# A Helical Minibinder on the Loops of a C2orf69 Homolog

The surface that the binder covers on vertebrate UPF0565 protein C2orf69 homolog isoform X1 is formed mostly by loops, with smaller contributions from strand and helix. It combines aromatic side chains, a short stretch of serine and glycine, and several charged groups. All structures and outcomes described here are computed rather than measured, and each verdict on binding rests on a score for the predicted interface.

Target sequence: MAAWVHGFLWLTSHCCCRQTMWCGSGEARVALLRLVGVAGVGACTNDVLVACPVTAESPLRHVVYFPGDIQGYRDEMAASPDSARWQRWSLEETACLLARRFPGRCVWLVRASRMHLHKFSCYDNFVPSNMFGAPEHASGRTAFSHLHRLLSNARAELLGATRDGSEAGDWHSTASGPSGAPPTTDGSRDETSGPVVGEDARSAPELSNVDSVALLRSEEFFSRPRTVTLVGFSKGCVVLNQLLYELAAAQGDATLAPVVGAVRDMYWLDGGHSGGRDTWVTCSDALRQLHTAGVDVRVHVTPYQVCDPMRAWIGKEQRKFISVLQEFGATVTEQIHFEKEASSLENHFRILENF

Starting binder, 88 residues: MRRDDDDEEYRILEELLYFVLELIIYLEWKIAALEDELQEFRENGDNGGDNDDMIKFLEMMIKILKELKKFFQKLFRLLKRELERRRR

This is the structural model for those sequences.
């Protein structure tokens, strides 16, 4: 049984039996790699799914994405009736969407360390959270430190895997096209309905020769100002919110100040949770620090979050977030998507295609 | 100013309100997943008795979860009214 043999290789060849998935075509291709159990602060770990574009330029730019509820690996979501309907929004599919949205950038999807009841993403390693993942924000948390260590270690693990690529050549020789890759063609006839490596009989490029990987070897994470975009979707916005509460301390820390300086913009995509409060930051001191840091603020919402009468605090907090930043003179980009459509979980996810 | 006991009771009721809300949302999620699974069994047609047994099981589960959701929706409304009554 092919699935059994594949699972056995994962157990016996820890970190050696990674499958490289490809999405996109030509120069727009990206390689998807799953980094399991990447170390952060203390004993904390998170999975990181990275998309490495074939074509990239110095300075290398990065997108760091924090998934919402429900989002998991494609195979995990397909195996459960609870999530199979939503597998279009798997971490792999979302990485491909983000790679198209931000061409030439490495995409780093940081999976929550806990998914309660196979639905609620809980970002415990960034911010203490209740059973359902609702956060307890405070300025004294370690979300910036965890982000810094996690992504530095993810980079090192990726580079170690490519340097061990003489032994881990399986990355290059086992690169078969992802079966669920989204269509990227501009016509009805294409050799395949998606970005599939090996279908045209060409050898996949070695991962060590991919532009983004080559640039990663010479460019440390956070080493250049304004090279990082942070994206939170739904529950993932709790991480962005916690970072805001920590900005003042991080700017005063010699290790973390470059991390703050590396952030160019932050996207809140349909942020919210059902914890009753603290779904958007409304603290003026934290928002003043965000403005002072010079981060571009980008807000995208749907009626699913901001027009729910049972969760009315979300829309109120989102409006307060915007108004406070505007009072400081910050430029805030705001868009309401699907405003004339009925509120739905589907339109909540479609923001990932439409922002 | 409210007394300390009243403030603590208010916080406990508020936490219960949001716990109940999360349960409602979780039940909506499970019901939708079961309804999708039920539709798949109905569309796969002609598998005979085993398929009919699964359909009956899914229909029963959906019915039970819908009644449980109705219970929590009533509780949510009661808790929300009580919290608003205590706000002055």
């Amino acid at each position: 049984m092919a699935a059994w043999v594949h699972g056995f290789l994962w157990l016996t060849s820890h970190c050696c039996c990674r499958q490289t998935m490809w999405c996109g075509s030509g120069e727009a291709r990206v390689a998807l790699l799953r980094l399991v159990g990447v170390a952060g602060v203390g004993a904390c770990t998170n999975d990181v799914l990275v998309a490495c574009p074939v074509t990239a330029e110095s300075p290398l730019r990065h997108v760091v994405y924090f998934p919402g509820d429900i989002q998991g690996y494609r195979d995990e979501m397909a195996a459960s009736p609870d999530s199979a309907r939503w597998q279009r929004w798997s971490l792999e599919e979302t990485a491909c969407l983000l790679a198209r949205r931000f061409p030439g950038r490495c995409v780093w999807l940081v999976r929550a360390s806990r998914m309660h009841l196979h639905k609620f993403s809980c970002y415990d390693n960034f911010v203490p959270s209740n059973m359902f993942g609702a956060p307890e924000h405070a300025s004294g948390r370690t979300a910036f430190s965890h982000l810094h260590r996690l992504l530095s270690n993810a980079r090192a693990e990726l580079l170690g895997a490519t340097r061990d690529g003489s032994e881990a050549g399986d990355w290059h020789s086992t690169a078969s096209g992802p079966s669920g890759a989204p269509p990227t063609t501009d016509g009805s006839r294409d050799e395949t309905s998606g970005p599939v490596v090996g279908e045209d009989a060409r050898s996949a490029p070695e991962l060590s020769n991919v532009d983004s990987v080559a640039l990663l070897r010479s460019e440390e994470f956070f080493s250049r100002p304004r090279t990082v975009t942070l994206v939170g979707f739904s529950k993932g916005c709790v991480v962005l919110n916690q970072l805001l509460y920590e900005l003042a301390a991080a700017q005063g820390d010699a290790t973390l100040a470059p991390v703050v300086g590396a952030v160019r913009d932050m996207y809140w995509l349909d942020g919210g949770h059902s914890g009753g409060r603290d779904t958007w930051v409304t603290c003026s001191d934290a928002l003043r620090q965000l403005h002072t840091a010079g981060v571009d603020v980008r807000v995208h919402v749907t009626p699913y979050q901001v027009c729910d009468p049972m969760r009315a605090w979300i829309g109120k907090e989102q409006r307060k977030f915007i108004s406070v930043l505007q009072e400081f003179g910050a430029t805030v980009t705001e868009q309401i998507h699907f405003e004339k459509e009925a509120s739905s979980l589907e339109n909540h996810f479609r923001i990932l295609e439409n922002f | 100013m409210r007394r300390d006991d009243d403030d603590e009771e208010y916080r406990i009721l508020e936490e219960l309100l949001y716990f109940v809300l999360e349960l409602i949302i979780y039940l909506e999620w499970k019901i939708a997943a079961l309804e999708d699974e039920l539709q798949e069994f109905r569309e796969n047609g002609d598998n005979g008795g085993d398929n009919d047994d699964m359909i009956k099981f899914l229909e029963m589960m959906i019915k039970i979860l819908k009644e449980l959701k109705k219970f929590f929706q009533k509780l949510f409304r009661l808790l929300k009214r009580e919290l608003e009554r205590r706000r002055r």

The binder lays its first helix across this surface. Toward one end, binder Y18, L21 and E22 gather around the target's S274–G276 loop, with target F132, R311 and W313 alongside. In the middle, binder Y26 and W29 reach target L117, K119 and F120. Farther along, binder K30 and D36 form salt bridges with target D82 and R85, respectively. The second helix contributes F76, which rests on target M310. Each step mutates the working design, meaning the best design so far, and is judged against it.

## Opposite the target's P81–W86 loop

Step 1, A32->L, is predicted to be beneficial. The alanine, in the first helix, has no steady target contact, whereas leucine just reaches target R85 and W86. The longer side chain may bury a little more surface at the rim, although such light contacts explain the gain only weakly. L32 enters the working design.

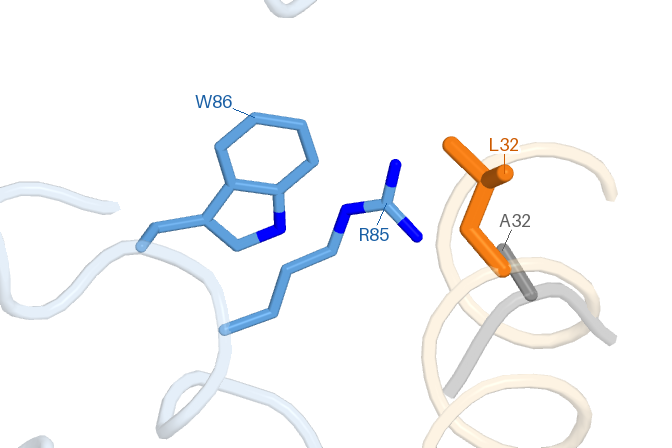
A32->L beside target R85 and W86, with the old side chain in gray, the new one in orange and target residues in blue. Throughout, dashed lines are the polar contacts of just the one model drawn; the text goes by what most predictions agree on, which may be fewer bonds.

## The middle of the interface and the second helix

Step 2, Y26->R + F76->W, is far inferior by the score. Beforehand, binder Y26 lies against target L117 and F120, and binder F76 against target M310. The mutant cannot be placed reliably on the target, so its contacts are unknown. Arginine may be a poor partner for the nonpolar patch, or tryptophan too bulky beside the methionine, but the two effects cannot be separated. Neither mutation is kept.

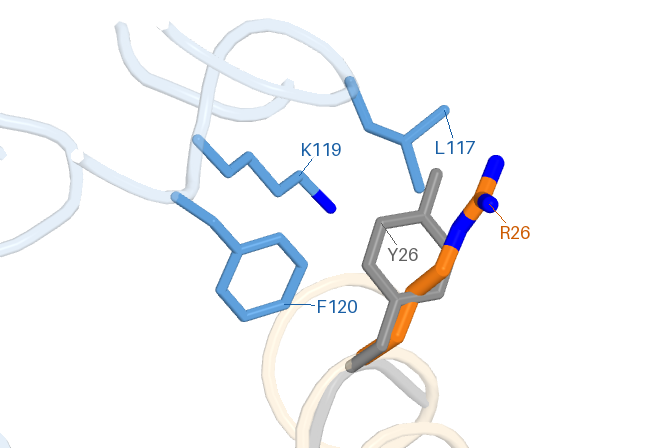
Y26->R with target L117, K119 and F120.

## Beside target P81 and D82

With step 3, A33->G + E67->A, predicted affinity increases. Binder A33 sits against target D82, while the glycine only grazes target P81 and D82. Position 67, in the second helix, has no persistent target contact as either residue. Removing a methyl group could let the first helix settle against the loop, and alanine could favor the second helix's fold, but neither mutation can be credited alone. Both are carried forward.

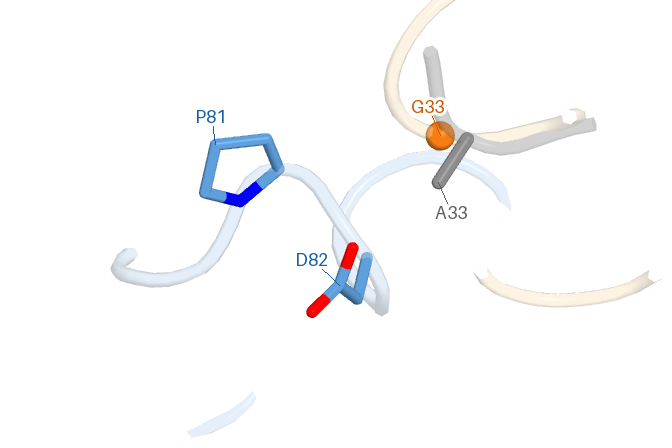
A33->G facing target P81 and D82.

## Around the target's serine–glycine loop

Step 4, L21->E + L23->I, is predicted to destabilize the complex greatly. Binder L21 nestles among target S274, M310, R311 and W313. Glutamate gains a hydrogen bond to the backbone of target G275 but loses M310, and neighboring binder Y18 leaves target G276 and W313. Position 23 makes no steady contact before or after, so the likelier cause is a charge placed where leucine suits the largely nonpolar packing. The pair is discarded.

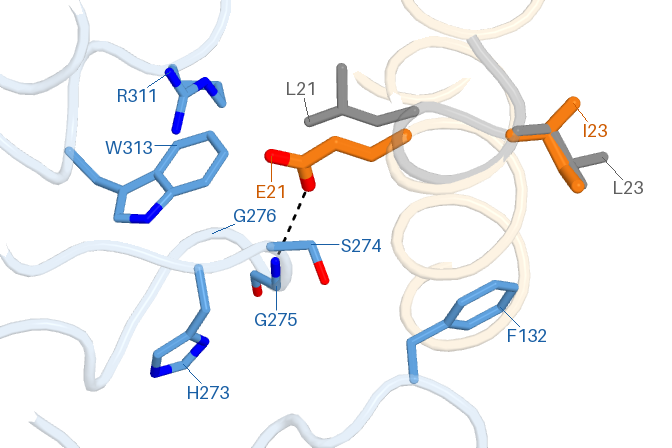
L21->E + L23->I near target F132, S274, G275, R311 and W313.

Step 5, E22->F, is computed to be unfavorable. The glutamate lies against target F132 and S274, and phenylalanine keeps both while adding target F120 and G275. Elsewhere, however, binder L21 loses target M310, and binder W29 exchanges target D82 for D69 and F120. The ring may shift the helix, or suit the polar loop less well than glutamate does. E22 stays.

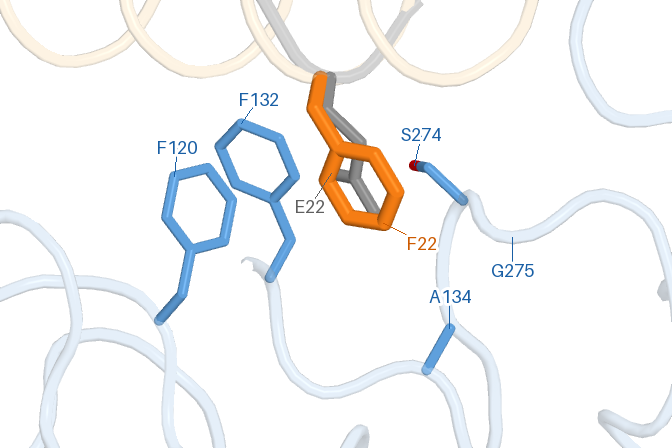
E22->F among target F120, F132, S274 and G275.

## From target I70 and K119 to the R85 rim

Predicted affinity decreases with step 6, W29->Y. In the working design, this first-helix tryptophan contacts target I70, D82, S83 and K119 and hydrogen-bonds to the D82 backbone. Tyrosine retains I70 and K119 but trades the others, including the hydrogen bond, for target W86 and L345. Binder L21 also loses target M310. The larger indole probably fills this site better, and W29 is retained.

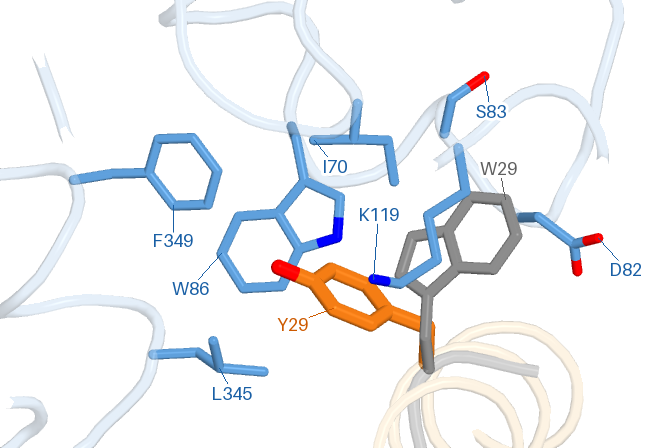
W29->Y with target I70, D82, S83, W86, K119 and L345.

Step 7, D36->N, is predicted to be neutral. Binder D36 forms a salt bridge with target R85, and the similarly sized but uncharged asparagine still rests against that arginine. The charge pair seems to add little, perhaps because water screens it at the rim. The working design keeps D36.

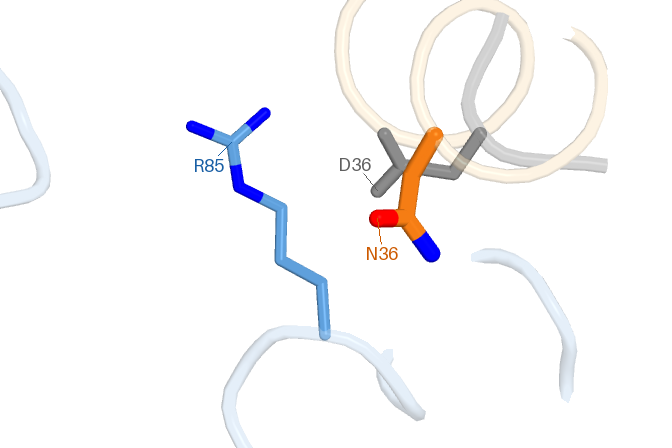
D36->N next to target R85.

Step 8, G33->Y, is predicted to be strongly deleterious. Binder G33 makes only glancing contact with target P81 and D82, and with tyrosine no dependable arrangement of the complex emerges. The helix plausibly passes too close to the loop to admit a ring, which would fit the tolerance of both alanine and glycine here. G33 remains.

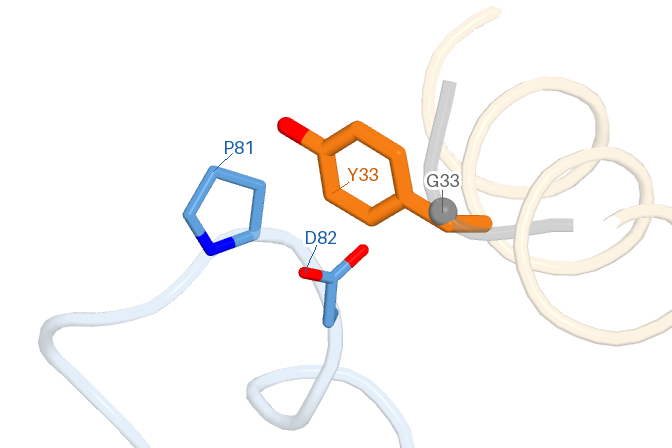
G33->Y opposite target P81 and D82.

## Between target S274 and R311

Step 9, L21->K, is inferior by the score. Lysine preserves the leucine's contacts with target S274, M310 and R311 and adds a salt bridge to target D308. However, it loses target W313 and brings its positive charge close to that of R311. Together with step 4, this suggests that the site prefers a nonpolar side chain to either charge. L21 is kept.

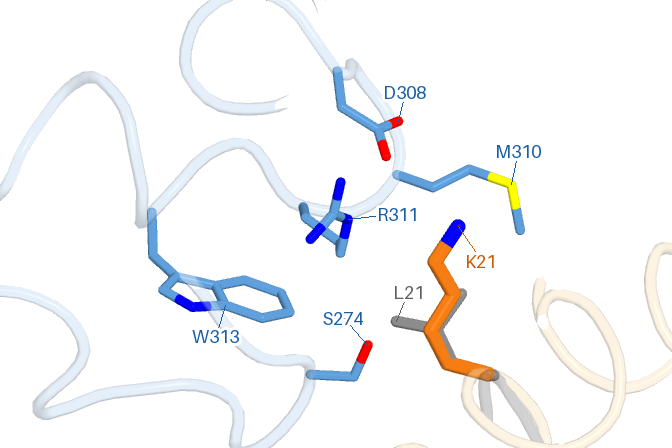
L21->K among target S274, D308, M310, R311 and W313.

## Aromatic contacts with target F132 and I70

Step 10, F19->I + W29->Y, is computed to be unfavorable. Binder position 19 touches target F132 as either residue. Y29 behaves as in step 6, giving up target D82 and S83 for W86 and L345. Since that mutation is unfavorable alone, it could account for the result; isoleucine does not rescue it, and its own effect is unresolved. Both are dropped.

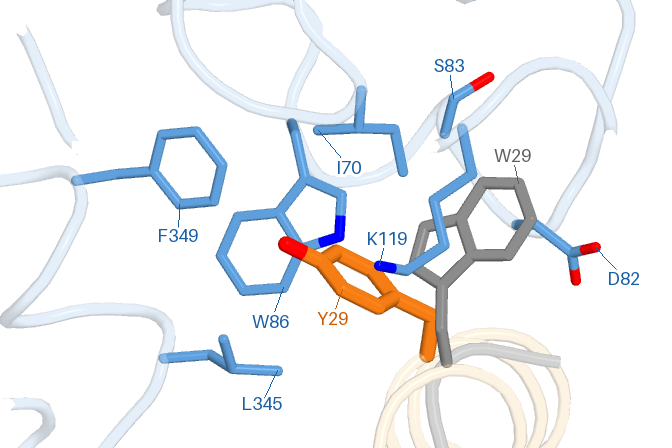
W29->Y in the double mutant, with target I70, D82, S83, W86, K119 and L345.

## Facing target S274 and G275

Step 11, I25->T, is predicted to stabilize the complex. Binder I25, one helical turn from L21, only brushes target K119, S274 and R311. Threonine has a similar branched shape but carries a hydroxyl, and it hydrogen-bonds to S274. Binder E22 also gains a hydrogen bond to the backbone of target G275, while binder W29 moves from target D82 to D69. Better polar pairing with the serine–glycine loop apparently outweighs the tryptophan's lost hydrogen bond. T25 joins the working design.

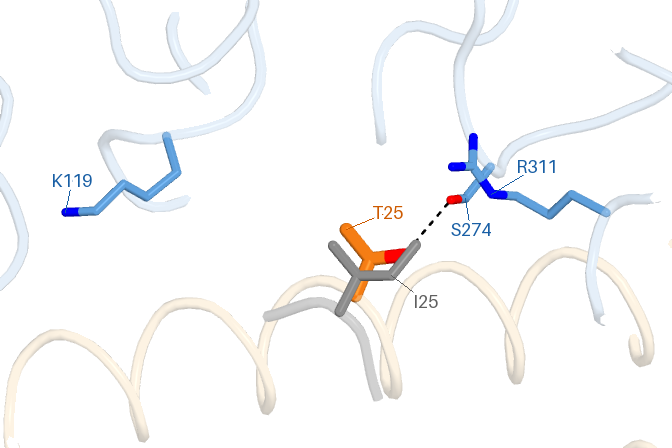
I25->T with target K119, S274 and R311.

In step 12, E14->M + E22->L, predicted affinity decreases. Binder E14, early in the first helix, pairs with target R277 in the starting design but has no steady contact by this stage, and methionine scarcely reaches that arginine. Leucine at 22 keeps target F132, S274 and G275 and adds F120, but its side chain cannot hydrogen-bond to G275. That loss is a plausible cause, though this step does not isolate it. Neither mutation is adopted.

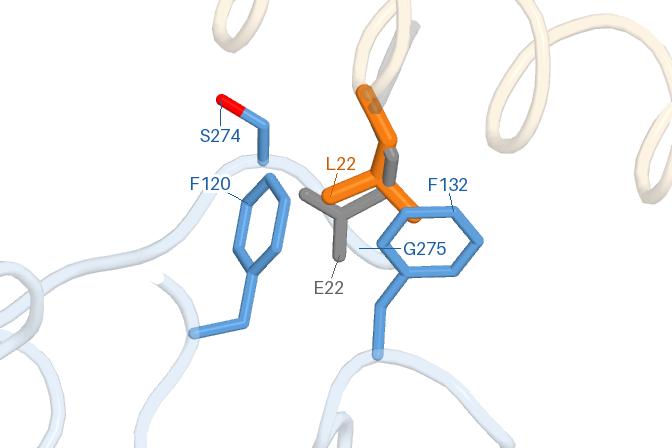
E22->L in the double mutant, with target F120, F132, S274 and G275.

Step 13, E22->L alone, is predicted to be deleterious. Leucine again gains target F120 and forfeits the hydrogen bond to target G275, and a restored salt bridge between binder E14 and target R277 does not compensate. Phenylalanine is also unfavorable here, in a design that lacks the G275 bond, so the preference is probably for a polar partner to the loop in general. E22 is retained.

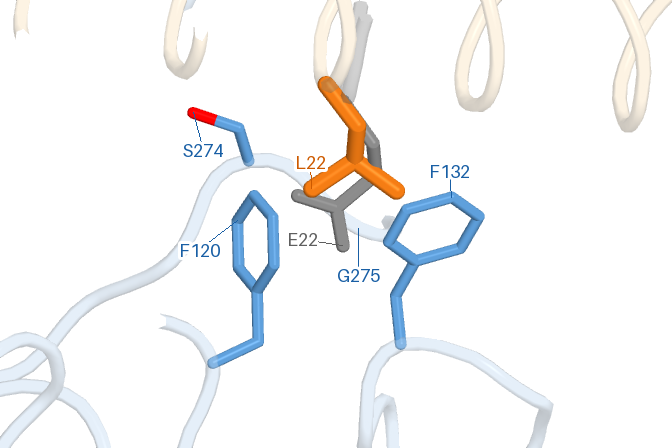
E22->L alone, with target F120, F132, S274 and G275.

## The interface as a whole

The best design carries I25->T + A32->L + A33->G + E67->A. It is far superior to the start by the score, and its interface is predicted with confidence.

Final binder: MRRDDDDEEYRILEELLYFVLELITYLEWKILGLEDELQEFRENGDNGGDNDDMIKFLEMMIKILKALKKFFQKLFRLLKRELERRRR

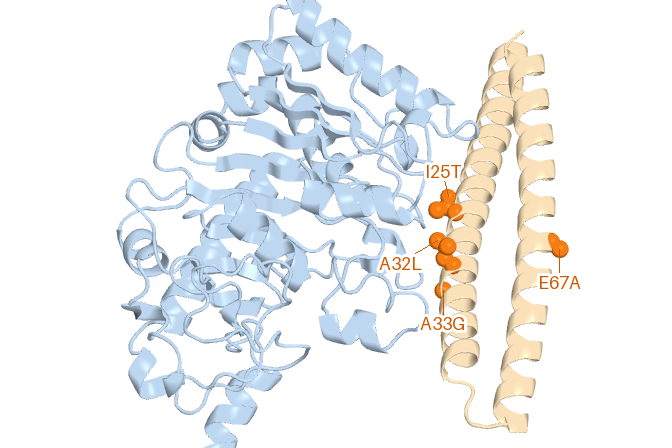
The final complex, with the target in pale blue, the binder in pale orange and the side chains that differ from the start as orange spheres.

The predictions favor a helix that offers nonpolar side chains to the target's hydrophobic patches and polar ones to its serine–glycine loop. Binder L21 suits the site beside target W313, and the large ring of W29 suits target I70, K119 and F120. Between them, binder E22 and T25 supply hydrogen bonds to target G275 and S274. Leucine is preferred to alanine at binder position 32, where it ultimately rests on target L345, and position 33 appears to need a very small residue.

Binder Y18, F19, Y26 and F76 add aromatic packing, and K30 pairs with target D82, although no step isolates their contributions. At the rim, binder position 36 accepts aspartate or asparagine. The predictions disfavor a charge at binder position 21, a hydrophobic replacement at 22, tyrosine at 29, bulk at 33, and arginine at 26 combined with tryptophan at 76. On this surface, they reward a match to the local chemistry and space more than an added contact.